# Fitting a minibinder to a HutD family protein

A leucine sits on a strand at the very start of the target chain, offering a greasy side chain to anything that settles over it. The target is a HutD family protein from Kineosporia, possibly just one domain of it, and its partner here is a helical minibinder of 85 residues. Every structure and outcome below was computed, and none was measured.

Target: MRLLDPATVTPVPWRNRAGLTRELWNEGPVRISLADLTADAPFSELPGIDRLFVLLSGSITLDGQALEPGGQMRFGGERPVTAVVHRPGRALNLMIHRGHGSGDITISEKAPAEADFVVVLGENRFAGIRLTPANR

Starting binder: SEDEERAEQHRRPARRLTRVARNFLANADGDDEDDYKFGRVLLQYFRDYIKRNLTPDDQRRFLREHRRLLRAFRRKFPRLYRRHQ

In the starting model, the binder's first helix lay against the target's Asp5, Ala7, Val120, Glu123 and Phe126. Its second helix covered that leucine, Leu3, with Phe38 also reaching the target's Met1, Ala111, Val118 and Phe126. Each step applied one or two swaps to the current lead, the best binder so far.

## The second helix over Leu3

The first step was D34M+Y45L. The binder's Asp34 had rested on the target's Ala113, while Tyr45 lay against the target's Leu3 and Asp5 and hydrogen-bonded to Thr8. The variant was predicted to engage the target less tightly than the starting design. Met34 still met Ala113, but Leu45 reached only Leu3, and the binder's Asp35 lost its salt bridge to the target's Lys110. The shorter reach at 45 was a plausible cause, though the swaps came together.

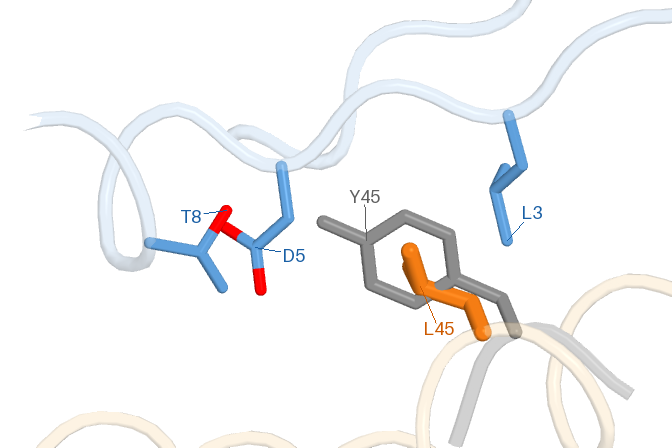
Y45L beside the target's Leu3, Asp5 and Thr8, with the old side chain in gray, the new one in orange and target residues in blue. These views use one predicted model apiece and draw its polar contacts as dashes; only those that persist from model to model count as bonds in the text.

Next, Y45F removed only the hydroxyl from that tyrosine, the group suited to bonding with Thr8. The modeled complex suggested that this tightened binding, and the variant became the current lead. Phe45 lay against the target's Leu3, Asp5 and Thr8. The ring apparently mattered more than the hydrogen bond, perhaps because a hydroxyl must shed water to enter an interface.

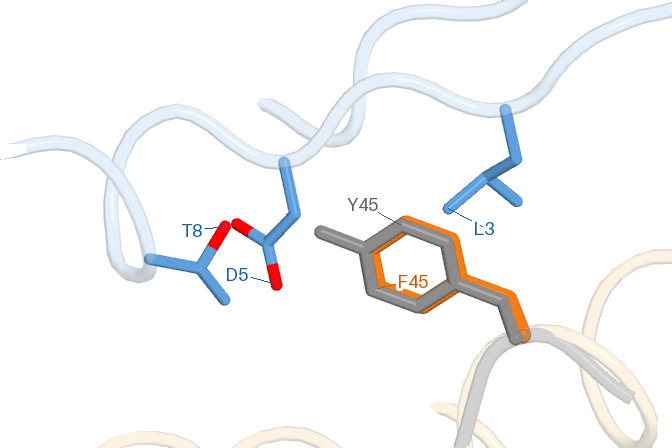
Y45F with the target's Leu3, Asp5 and Thr8.

## Along both helices

P13W+V20T changed the first helix, where Pro13 had grazed the target's Ala7 and Thr8, and Val20 had nestled against its Val120, Glu123 and Phe126. By the model's reckoning, this was a far weaker binder than the current lead. It had no reliable placement on the target, so its contacts could not be read. A bulky tryptophan may have crowded the edge, or a polar threonine may have suited the greasy patch poorly.

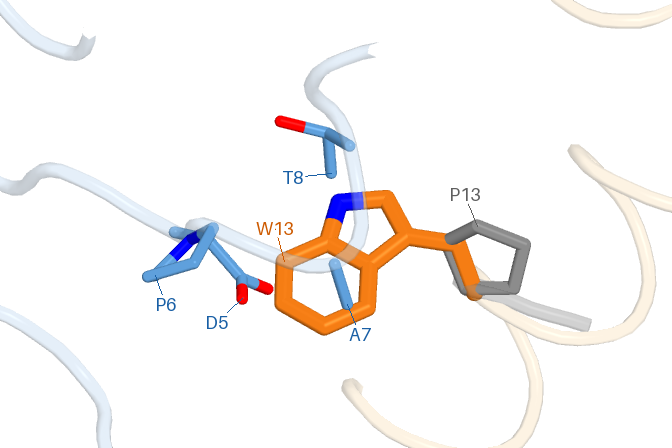
P13W, with the variant laid onto the earlier design's pose, near the target's Asp5, Pro6, Ala7 and Thr8.

F24Y+D34G replaced Phe24, which brushed the target's Ala111, and Asp34, which sat on its Ala113. Predicted binding remained comparable, and the current lead stayed. Tyr24 made no lasting contact and Gly34 only skimmed Ala113. Either those contacts were worth little in this design, or the two effects offset each other.

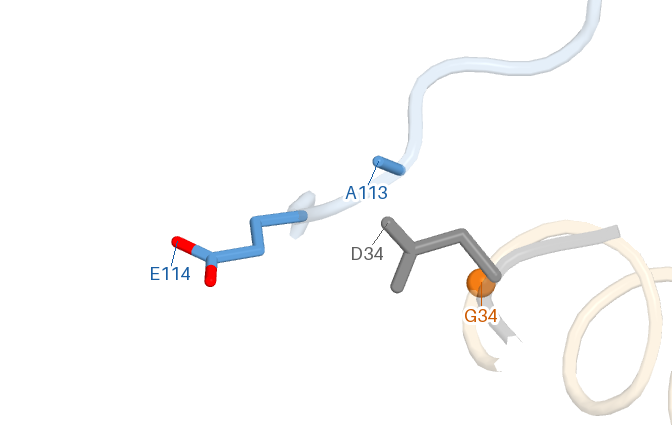
D34G near the target's Ala113 and Glu114.

F45L took away the ring that spanned the target's Leu3, Asp5 and Thr8. All told, the variant was expected to bind much more weakly. The model could not settle on a pose, which left the details uncertain, but this lone swap suggested that hydrophobicity was not enough at 45. A broad, flat ring seemed necessary too.

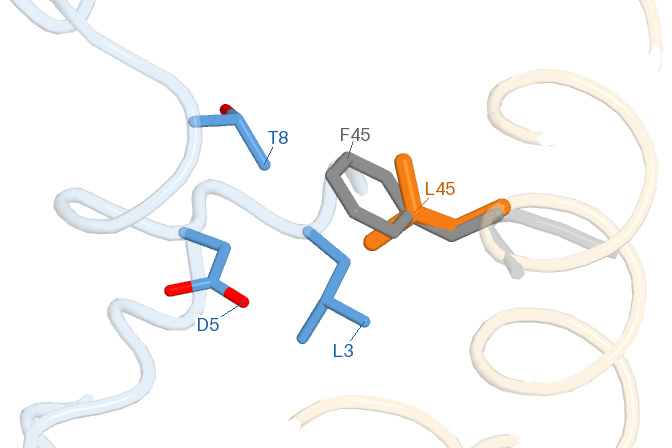
F45L with the target's Leu3, Asp5 and Thr8.

D34N+R40Q put neutral amides in place of Asp34, on the target's Ala113, and Arg40, which had no regular partner on the target. The binder bearing both was predicted to engage more tightly and became the current lead. Asn34 kept the Ala113 contact and Gln40 stayed clear, although the binder's Asp35 lost its bridge to the target's Lys110. Removing a negative charge near the target's Glu114 may have helped, but neither swap was tested alone.

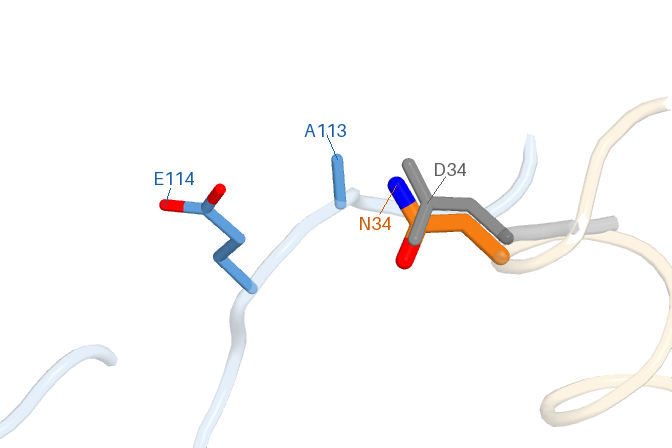
D34N beside the target's Ala113 and Glu114.

L17V+F24Y altered Leu17, which just reached the target's Asp5, and Phe24, now resting on its Ala111. The modeled complex pointed to looser binding than the current lead's. Val17 still brushed Asp5, while Tyr24 had no firm contact, and the return of the bridge from binder Asp35 to target Lys110 did not compensate. Since F24Y had appeared in a neutral pair, suspicion fell partly on valine, a poorer helix former than leucine.

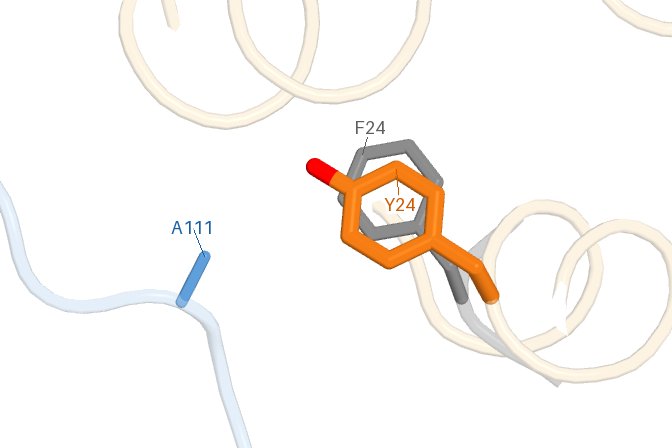
F24Y near the target's Ala111.

F45Y restored the hydroxyl to the ring lying on the target's Leu3, Asp5 and Thr8. By the model's reckoning, the variant was a weaker binder than the current lead. Tyr45 kept Leu3 and Asp5 and regained its hydrogen bond to Thr8. Once again, that bond did not appear to repay the cost of bringing in a polar group.

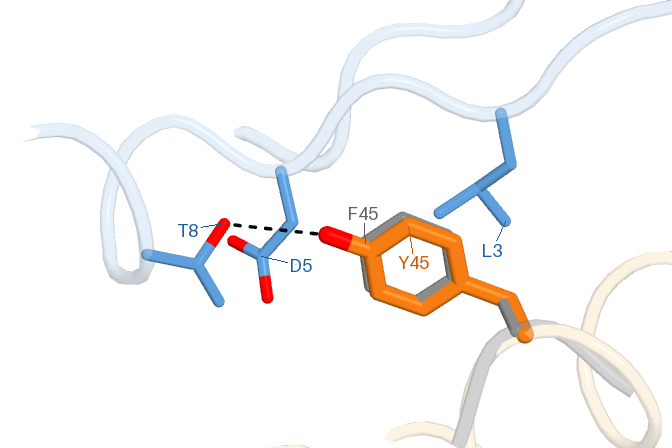
F45Y with the target's Leu3, Asp5 and Thr8.

N34E+Y49Q changed both ends of the second helix's footprint, where Asn34 met the target's Ala113 and Tyr49 covered its Thr8. Predicted binding deteriorated. Glu34 still touched Ala113, but Gln49 hardly reached Thr8. Renewed negative charge near the target's Glu114, the lost ring, or both could have been responsible.

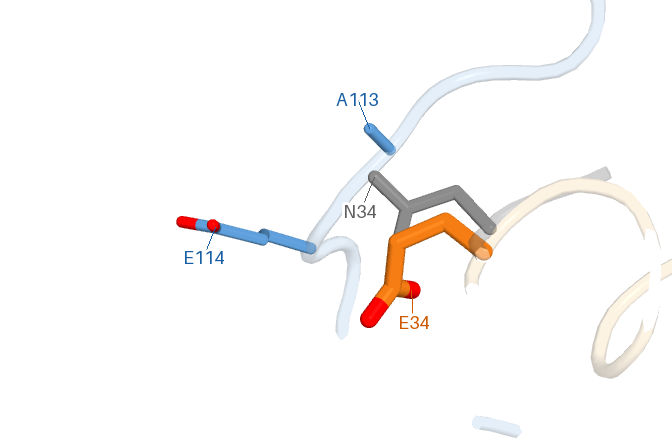
N34E beside the target's Ala113 and Glu114.

## Around Ala7, Thr8 and Leu3

P13T replaced the proline that leaned on the target's Ala7. Overall, the variant was computed to bind more weakly than the current lead. Thr13 made only glancing contact with the target's Ala7 and Thr8, so it may have given up a snug fit without gaining anything in exchange.

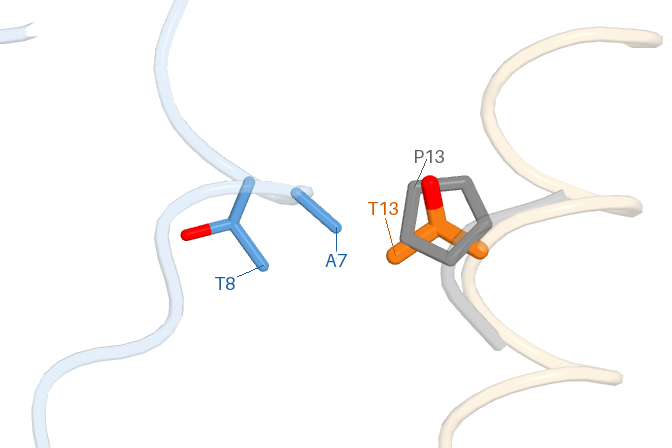
P13T near the target's Ala7 and Thr8.

F24N+L42F removed the ring resting on the target's Ala111 and enlarged Leu42, which sat on its Leu3. This binder was predicted to hold the target less tightly than the current lead. Asn24 lost its contact, while Phe42 stayed on Leu3. The binder's Asn27 gained a hydrogen bond to the target's Asn124, and Asp35 bridged to the target's Lys110 again. Those polar gains seemingly could not offset lost packing at 24 or crowding at 42.

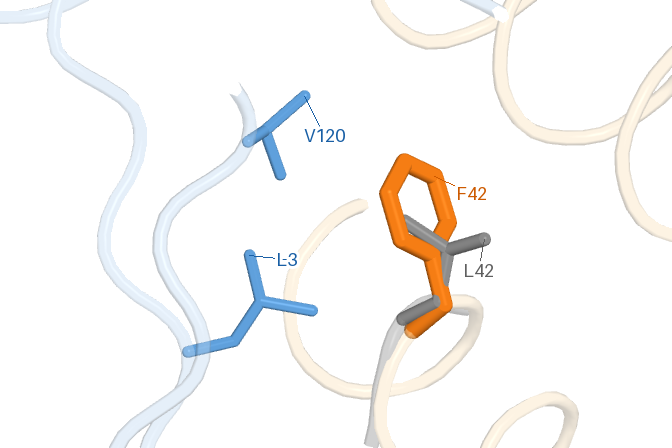
L42F with the target's Leu3 and Val120.

P13N+P78R exchanged two prolines, Pro13 on the target's Ala7 and Pro78 in the third helix, out of steady contact. The modeled complex suggested tighter binding, and the pair was carried into the current lead. Asn13 now rested on the target's Thr8, Arg78 stayed off the interface, and the binder's Asn27 bonded to the target's Asn124. Those contacts or a steadier third helix could have helped. Simply losing Pro13 was an unlikely explanation, given the threonine result.

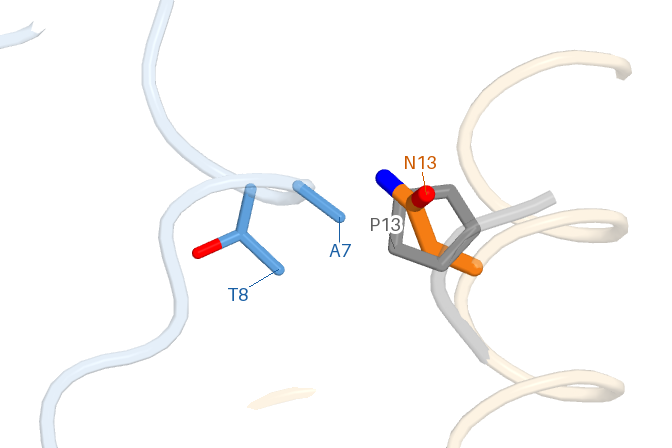
P13N near the target's Ala7 and Thr8.

## The fringe of the interface

L17T changed the leucine that only brushed the target's Asp5. The model rated this a far weaker binder than the current lead. Thr17 brushed Asp5 just the same, so the contacts did not explain the drop. Threonine, like the valine tried earlier, is smaller than leucine and branches next to the backbone, and it may have undermined the binder's own fold.

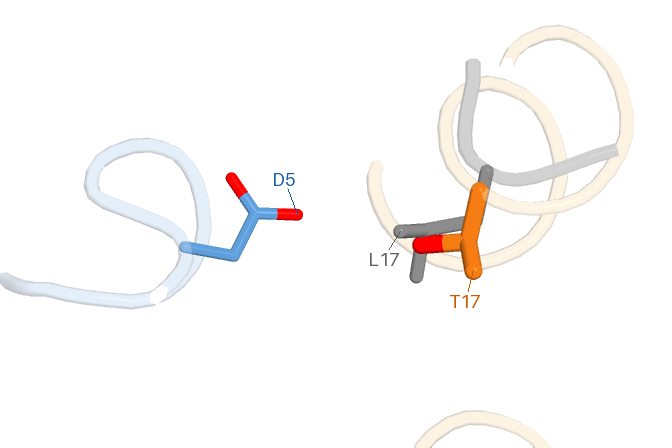
L17T near the target's Asp5.

K51R replaced a second-helix lysine that had no steady contact with the target. Predicted binding was essentially unchanged, and the swap was not kept. Arg51 also stayed clear of the target, as might be expected when one long, positive side chain replaces another away from the interface.

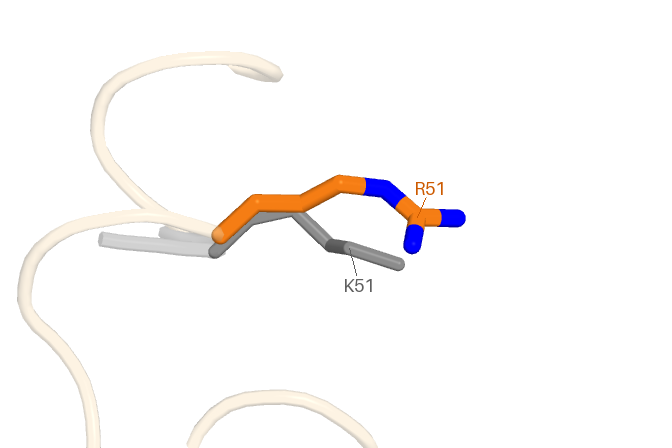
K51R, with no target residue close enough to be drawn.

D32S changed a loop aspartate that likewise lacked a regular partner on the target. All told, the variant was predicted to bind more strongly, and it became the current lead. Ser32 made no lasting contact either, and the binder's Asn13 slipped off the target's Thr8, so the contacts offered no explanation. Less negative charge in an acidic loop, or a better start to the second helix, might have contributed.

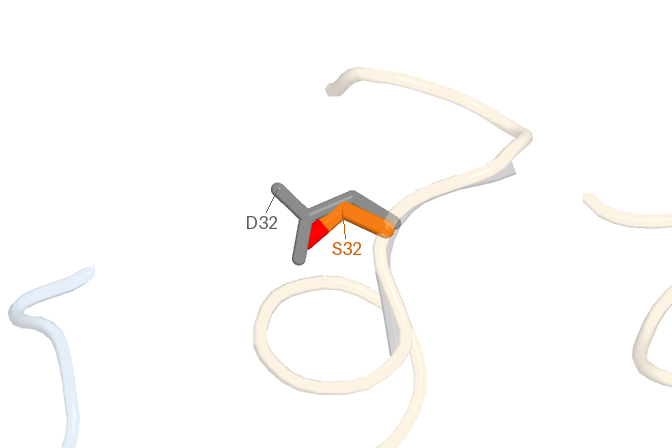
D32S, with no target residue near enough to show.

## Asp5 and Leu3

R16Y+F45Y replaced Arg16, which formed a salt bridge with the target's Asp5 and leaned on Ala7, and Phe45, which covered its Leu3 and Asp5. The variant was predicted to engage far less tightly than the current lead. Tyr16 touched the target's Ala7, Val120, Gly122 and Glu123 and bonded to the Gly122 backbone, while Tyr45 kept its packing and bonded to Asp5. F45Y alone had cost less in an earlier design, so losing the salt bridge probably deepened the loss despite the added contacts.

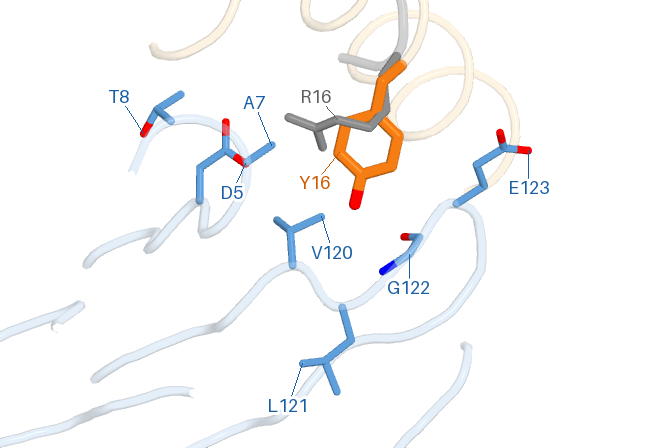
R16Y among the target's Asp5, Ala7, Thr8, Val120, Leu121, Gly122 and Glu123.

L42S shrank a leucine that by now only grazed the target's Leu3. The modeled complex indicated much looser binding than the current lead's. Ser42 still grazed Leu3, and the binder's Asn23 gained a hydrogen bond to the target's Glu123. Contacts alone did not account for the loss, but a small polar side chain may have left a gap beside the binder's Phe38 and Phe45.

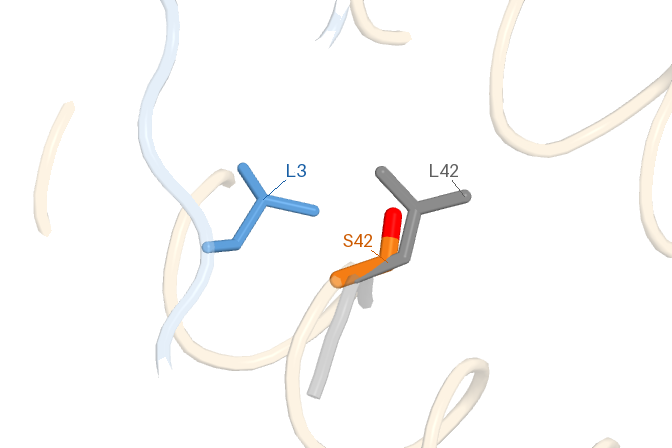
L42S beside the target's Leu3.

## What this target wants

The best design overall carried P13N+D32S+D34N+R40Q+Y45F+P78R. Its interface was modeled with confidence, and its predicted binding was far better than the starting design's.

Final binder: SEDEERAEQHRRNARRLTRVARNFLANADGDSENDYKFGQVLLQFFRDYIKRNLTPDDQRRFLREHRRLLRAFRRKFRRLYRRHQ

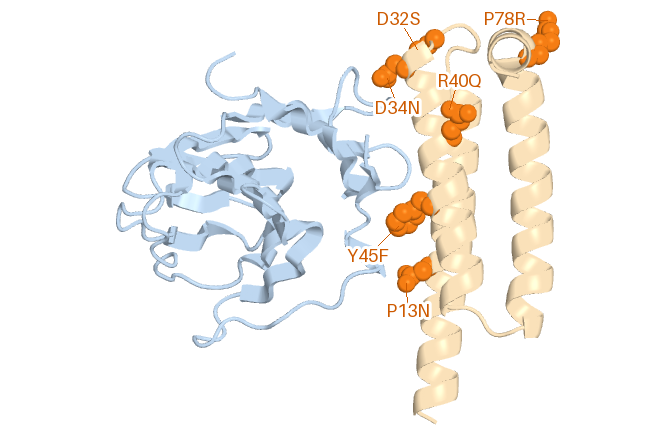
The whole final complex, with the target in pale blue, the binder in pale orange and the side chains that differ from the start as orange spheres.

The predictions favor a hydrophobic center over the target's Leu3. The binder's Phe38, Val41 and Phe45 covered it, while Val20 met the target's Val120 and Phe126. Position 45 had the clearest preference, for phenylalanine over tyrosine and especially over leucine. Phe38 and Val41 were never varied, so their importance rests on contacts alone.

Around that center, the models favor arginines at binder positions 16 and 19, paired with the target's Asp5 and Glu123, though Arg19 was also untested. They lean toward a neutral amide at 34, where asparagine ended up bonding to the backbone of the target's Pro112 and Glu114. Rings at 24 and 49 covered the target's Ala111 and Thr8. The evidence for those three positions came from paired swaps. Away from the interface, serine was preferred to aspartate at 32.

The predictions argue against threonine at 13 and against small polar replacements for Leu17 or Leu42, however lightly those leucines touch the target. They also warn against giving up packing or the salt bridge to Asp5 for an extra hydrogen bond.